# Side-chain swaps in an antibody against a lipoyl-binding domain

The target is a lipoyl-binding domain-containing protein from Rikenellaceae.

Target sequence: MAEKQYDILETMHGCFQTTFSKKHLARKPWEPENPNHIKSNIPGTIVEVCVKEGQQVKAGDILIVFKAMKMNNNIRAAKDGKVLKIDVKEGDNVPNHTVMIEME

Starting antibody Fv, numbered sequentially along each chain: VH: QVQLVQSGAEVKKPGASVKVSCKASGYTFSNYLIHWVRQAPGQGLEWMGTILPILGSTNYAQKFQGRVSMTRDTSTSTVYMELSSLRYEDTAVYYCARRDAYYSSNVLIDSSIKLSYWGQGTLVTVSS VL: QSVLTQPASVSGSPGQSITISCTGTSSDVGRYDYVSWYQQHPGKAPKLMIYEVSKRASGVSSRFSGSKSGNTASLTISGLQAEDEADYYCFSDGSSSNFVFGGGTKLTVL

All structures and binding outcomes here are computed predictions, not measurements.

## Trial 1: Heavy-chain S104Q

In the S104Q mutant, predicted binding is enhanced. Ser104, in CDR-H3, has no stable contact, and the longer glutamine only grazes target Asn41. Heavy-chain Ser111 also gains a hydrogen bond to target Asn73, so the benefit may be indirect. This variant becomes the current lead.

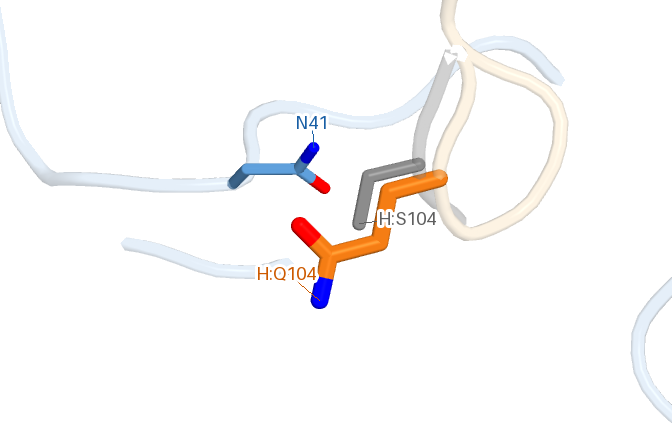
Heavy-chain S104Q beside target Asn41, with the old side chain gray, the new one orange and target residues blue. Throughout, dashed lines are the polar contacts of just the one model drawn; the text counts only contacts that most of the models share.

## Trial 2: Heavy-chain S57Y

Swapping in S57Y is predicted to leave the antibody a far weaker binder. Ser57, in CDR-H2, hydrogen-bonds to the backbone of target Ala78 and rests against target Lys79. The tyrosine variant cannot be placed reliably, perhaps because a ring is too large to sit so near the target backbone. Serine stays.

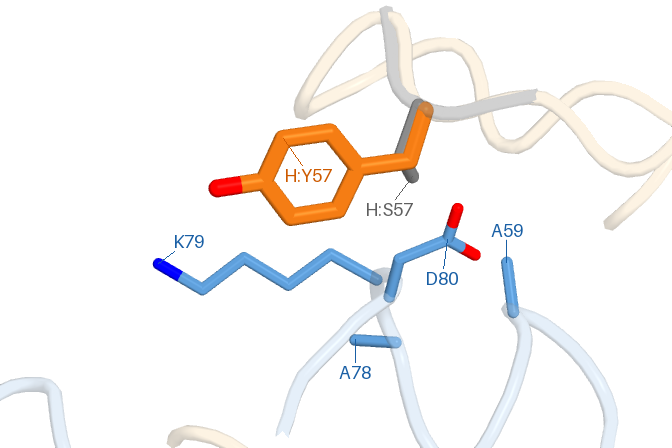
Heavy-chain S57Y, overlaid on the earlier pose, with target Ala59, Ala78, Lys79 and Asp80.

## Trial 3: Heavy-chain N106G

As a result of N106G, predicted affinity falls. Asn106, in CDR-H3, hydrogen-bonds to the backbone of target Asn34 and lies against target Pro35. Glycine keeps neither contact, and the bond from heavy-chain Ser111 to target Asn73 also disappears. Removing the side chain may loosen the loop as well. The swap is dropped.

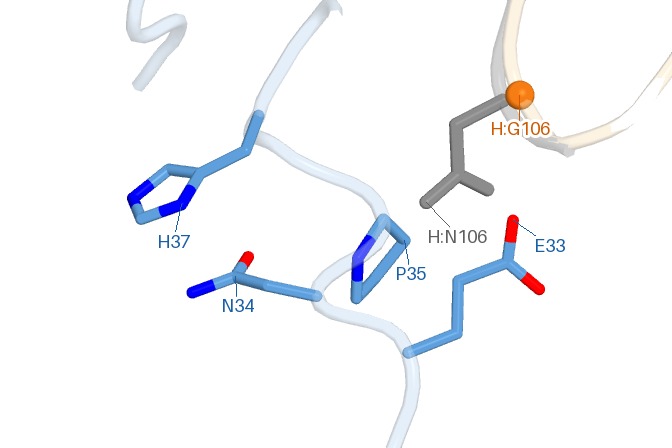
Heavy-chain N106G with target Glu33, Asn34, Pro35 and His37.

## Trial 4: Heavy-chain L52Y

The L52Y variant's predicted affinity sinks far below that of the current lead. Leu52, in CDR-H2, makes a nonpolar contact with target Ala78, whereas tyrosine yields no dependable binding geometry. Its rigid ring and polar tip probably fit this spot poorly, and leucine is retained.

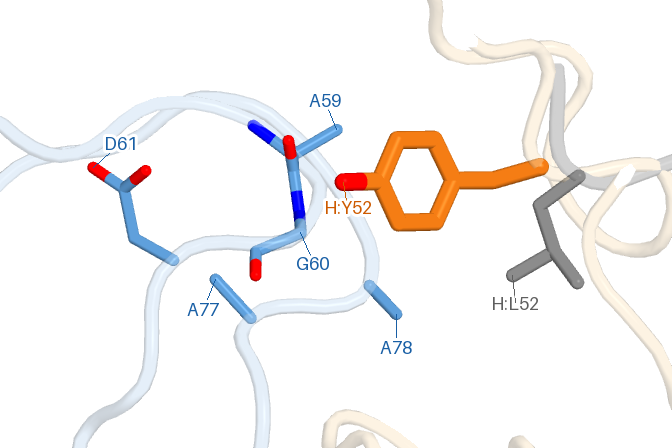
Heavy-chain L52Y, overlaid on the earlier pose, with target Ala59, Gly60, Asp61, Ala77 and Ala78.

## Trial 5: Light-chain S96D

S96D versus the current lead in predicted binding: a large advantage to the lead, which stands. Ser96, in CDR-L3, hydrogen-bonds to target Asp61 through both backbone and side chain. Aspartate holds no lasting contact, plausibly because the two carboxylates repel. Several heavy-chain contacts shift too, with Asn59 no longer resting on target Ala59.

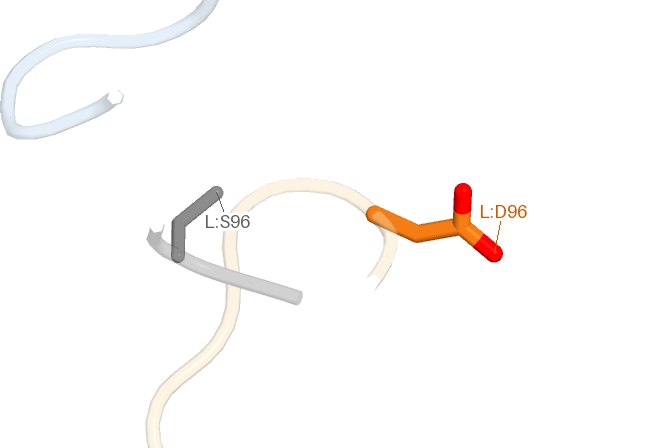
Light-chain S96D, with the old binder overlaid on the new pose and no target residue near enough to draw.

## Trial 6: Heavy-chain D110F

In the D110F mutant, predicted binding is greatly diminished. Asp110, in CDR-H3, lies against target Arg76 and forms a salt bridge with it, while its backbone pairs with that of target Asn74. No trustworthy pose emerges with phenylalanine. Lost charge and added bulk could both contribute, and aspartate stays.

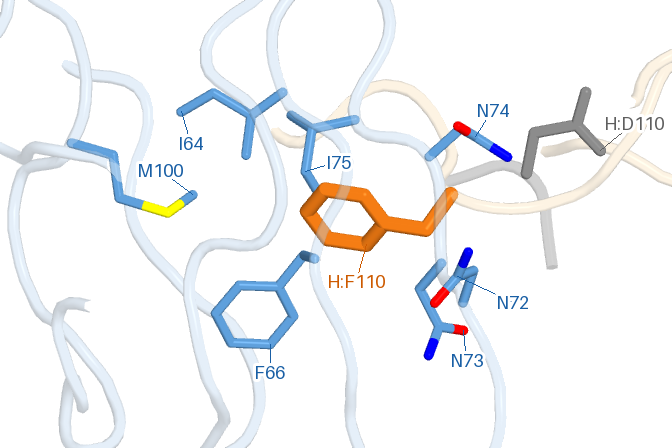
Heavy-chain D110F, overlaid on the earlier pose, with target residues including Asn72, Asn73, Asn74 and Ile75.

## Trial 7: Heavy-chain S105D

Swapping in S105D is expected to leave the antibody about as good a binder. Ser105, in CDR-H3, only brushes target Glu33 and Asn41, and aspartate finds no steady partner, so there seems little to lose. Heavy-chain Asn106 trades its hydrogen bond to the target backbone at Asn34 for bonds at Pro35 and His37. The current lead is unchanged.

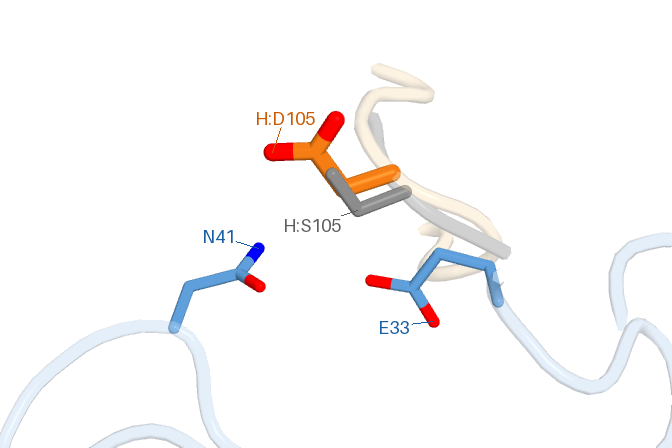
Heavy-chain S105D with target Glu33 and Asn41.

## Trial 8: Heavy-chain L108Y

As a result of L108Y, much predicted affinity is lost. Leu108, in CDR-H3, sits against target Arg76 and Ala78 and pairs its backbone with that of Arg76. Tyrosine keeps these contacts, reaches target Gly60 and Ala77, and hydrogen-bonds to the Gly60 backbone.

However, heavy-chain Asn59 loses its packing against target Lys58 and Ala59, as does heavy-chain Asp110 against target Arg76. The ring seems to gain contacts at its neighbors' expense. The swap is dropped.

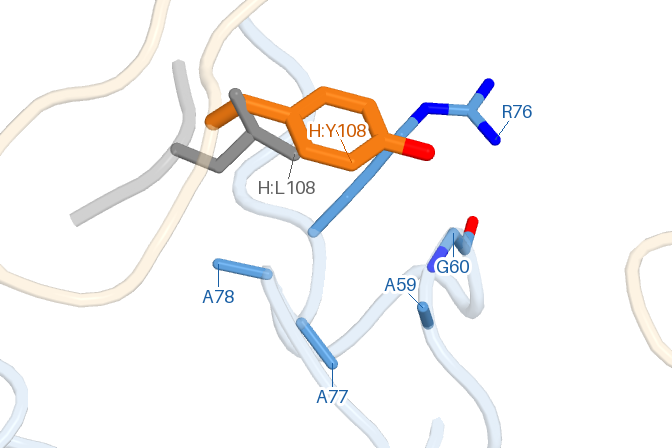
Heavy-chain L108Y with target Ala59, Gly60, Arg76, Ala77 and Ala78.

## Trial 9: Heavy-chain L108E

The L108E variant's computed affinity falls far below that of the current lead. Where leucine covers target Arg76 and Ala78, glutamate gives no reliable pose. An acid near arginine looks attractive, but heavy-chain Asp110 and light-chain Asp93 already pair with that residue. A third acid may crowd like charges together while sacrificing nonpolar contact. The lead stands.

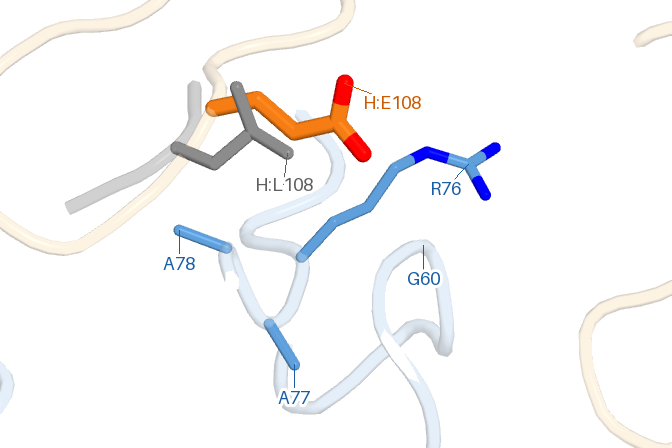
Heavy-chain L108E with target Gly60, Arg76, Ala77 and Ala78.

## Trial 10: Heavy-chain R99S

R99S versus the current lead in predicted binding: advantage to the variant. Arg99, in CDR-H3, places a positive charge near target Arg76. Serine makes no stable contact, so the gain probably comes from relieving repulsion. Heavy-chain Asp110 also adds a hydrogen bond to target Asn74.

The variant improves despite losing three heavy-chain contacts, including the bond from Ser111 to target Asn73 that appeared in the first trial. R99S joins S104Q in the current lead.

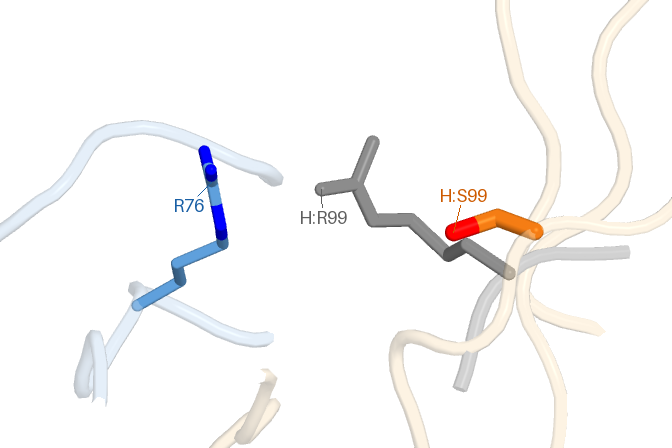
Heavy-chain R99S with target Arg76.

## Trial 11: Heavy-chain S112G

In the S112G mutant, modelled binding is enhanced. Serine and glycine alike only skim target Asn74 from this CDR-H3 position. Heavy-chain Asp110 now settles against that asparagine, while heavy-chain Asn106 loses its packing against target Pro35. Glycine's backbone freedom may help the loop seat Asp110 more closely. The swap is carried forward.

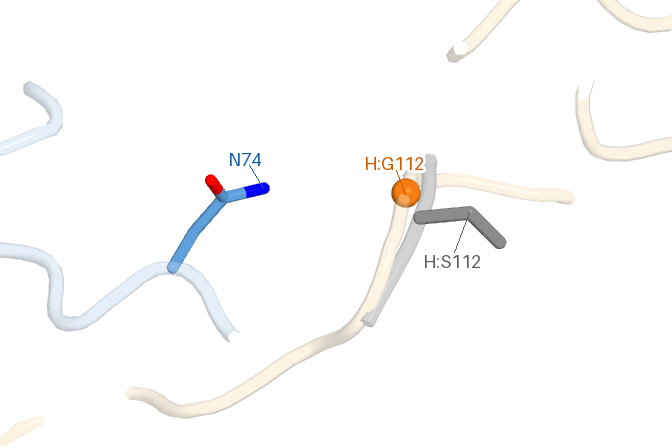
Heavy-chain S112G with target Asn74.

## Trial 12: Heavy-chain L108I

Swapping in L108I is predicted to make the antibody a stronger binder. Isoleucine keeps leucine's backbone bond to target Arg76 and its packing against target Arg76 and Ala78, so the contacts do not explain the gain. Unlike tyrosine or glutamate, it preserves both size and nonpolar character, and its branching near the backbone may favor the extended shape needed beside a target strand. L108I enters the current lead.

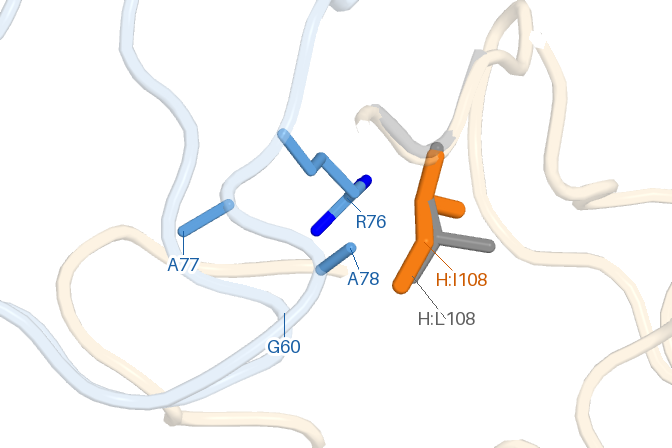
Heavy-chain L108I with target Gly60, Arg76, Ala77 and Ala78.

## Trial 13: Heavy-chain T58I

As a result of T58I, predicted affinity is neither clearly gained nor lost. Both side chains at this CDR-H2 position make only glancing contact with target Ala59 and Asp80, so extra nonpolar surface probably has little to cover. Light-chain Phe99 loses its packing against target Arg76 without evident cost. Threonine stays.

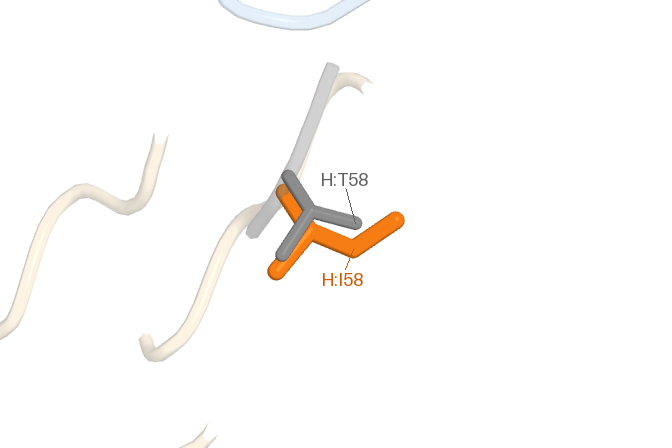
Heavy-chain T58I, with no target residue near enough to draw.

## Trial 14: Light-chain Y32F

The Y32F variant's predicted affinity stays roughly level with that of the current lead. Tyr32, in CDR-L1, lies on target Ile62 and Val65 and hydrogen-bonds to target Glu48. Phenylalanine keeps only the nonpolar contacts. The ring thus seems to matter more than the hydroxyl, although new contacts between heavy-chain Asn106 and target Pro35 could mask a loss. The swap is not kept.

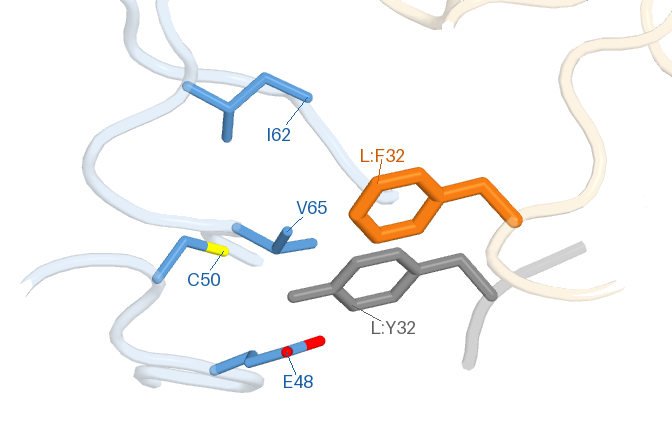
Light-chain Y32F with target Glu48, Cys50, Ile62 and Val65.

## Trial 15: Heavy-chain S111T

S111T versus the current lead in predicted binding: advantage to the lead. Ser111, in CDR-H3, lightly touches target Asn72 and Asn74, whereas threonine leans on target Met71. Heavy-chain Asp110 loses a hydrogen bond and packing with target Asn74, and heavy-chain Ile113 no longer rests on target Arg76. The added methyl group may draw the loop away from more valuable partners. Serine remains.

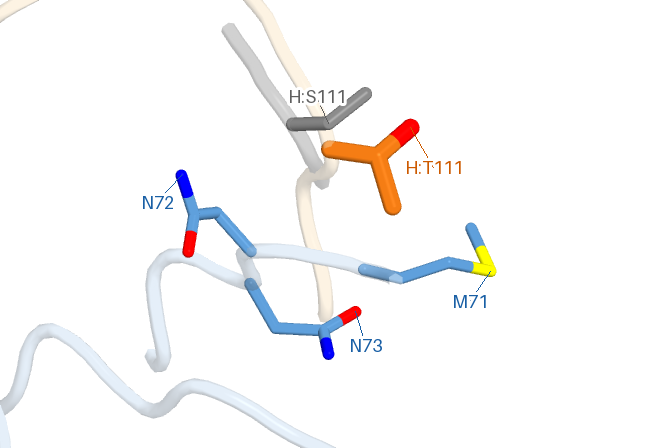
Heavy-chain S111T with target Met71, Asn72 and Asn73.

## Trial 16: Heavy-chain V107F

In the V107F mutant, predicted binding is roughly preserved. Val107, in CDR-H3, contacts target Ile38 and Ile75. Phenylalanine keeps both and reaches target Asn41, while heavy-chain Asn106 and Ile109 also gain contacts. There appears to be room for a ring, but the additions bring no clear benefit, and valine stays.

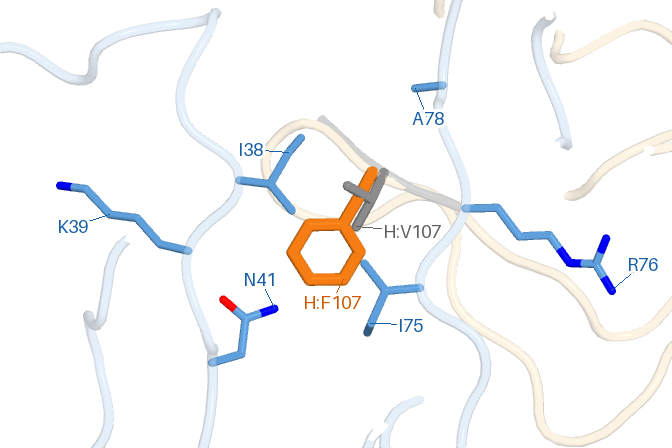
Heavy-chain V107F with target residues including Ile38, Asn41 and Ile75.

## Trial 17: Heavy-chain I109R

Swapping in I109R is expected to leave the antibody a similarly good binder. Ile109, in CDR-H3, only grazes target Asn41, Asn73 and Asn74. Arginine lies against target Asn41 and hydrogen-bonds to it, but the cost of ordering and partly dehydrating a long, charged side chain may cancel that gain. The current lead is unchanged.

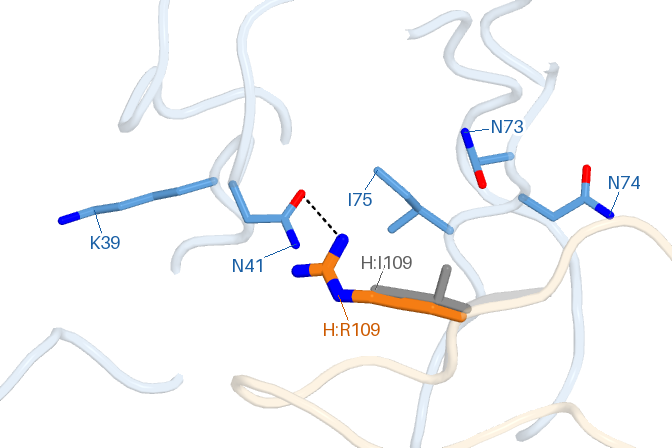
Heavy-chain I109R with target Lys39, Asn41, Asn73, Asn74 and Ile75.

## The final design

The best design carries heavy-chain R99S, S104Q, L108I and S112G, all in CDR-H3. It is predicted to bind far better than the starting antibody, and its interface is modelled with confidence.

Final sequence: VH: QVQLVQSGAEVKKPGASVKVSCKASGYTFSNYLIHWVRQAPGQGLEWMGTILPILGSTNYAQKFQGRVSMTRDTSTSTVYMELSSLRYEDTAVYYCARSDAYYQSNVIIDSGIKLSYWGQGTLVTVSS VL: QSVLTQPASVSGSPGQSITISCTGTSSDVGRYDYVSWYQQHPGKAPKLMIYEVSKRASGVSSRFSGSKSGNTASLTISGLQAEDEADYYCFSDGSSSNFVFGGGTKLTVL

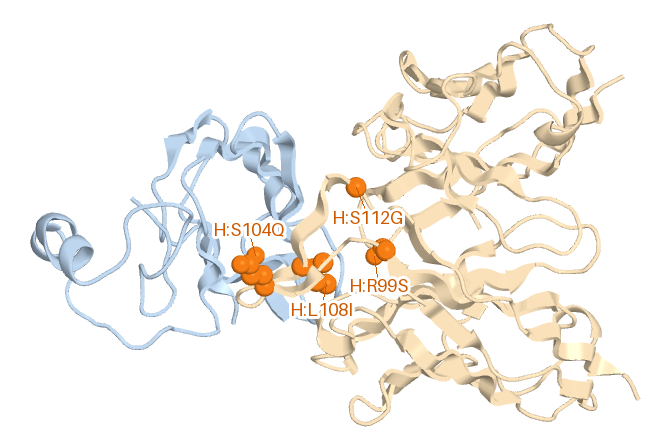
The final complex, with the target pale blue, the antibody pale orange and side chains that differ from the start as orange spheres.

## What this target wants from a binder

The predictions favor a binder built around the target strand carrying Asn74 and Arg76. Heavy-chain positions 108 and 110 pair with its backbone, with isoleucine the best residue tried at 108 and aspartate preferred at 110. Heavy-chain Asp110 and light-chain Asp93 form salt bridges with target Arg76, while heavy-chain Ile108 and Ile113 supply nonpolar contact. Supporting heavy-chain positions favor a neutral serine at 99, glutamine at 104, asparagine over glycine at 106, serine over threonine at 111, and glycine at 112.

Around target Ala78, the predictions favor aliphatic Leu52 and small, hydrogen-bonding Ser57 on the heavy chain. The light chain offers an aromatic ring at 32 to target Ile62 and Val65, Arg31 to target Glu48, and neutral CDR-L3 serines to target Asp61.

The predictions disfavor positive charge near target Arg76, acids at light-chain 96 or heavy-chain 108, and bulky rings at heavy-chain 52, 57, 108 or 110. Heavy-chain 58, 105, 107 and 109 tolerate the swaps tried without improving. Removing a charge conflict and refining the fit of CDR-H3 appear to do more for predicted affinity than adding contacts at the edges.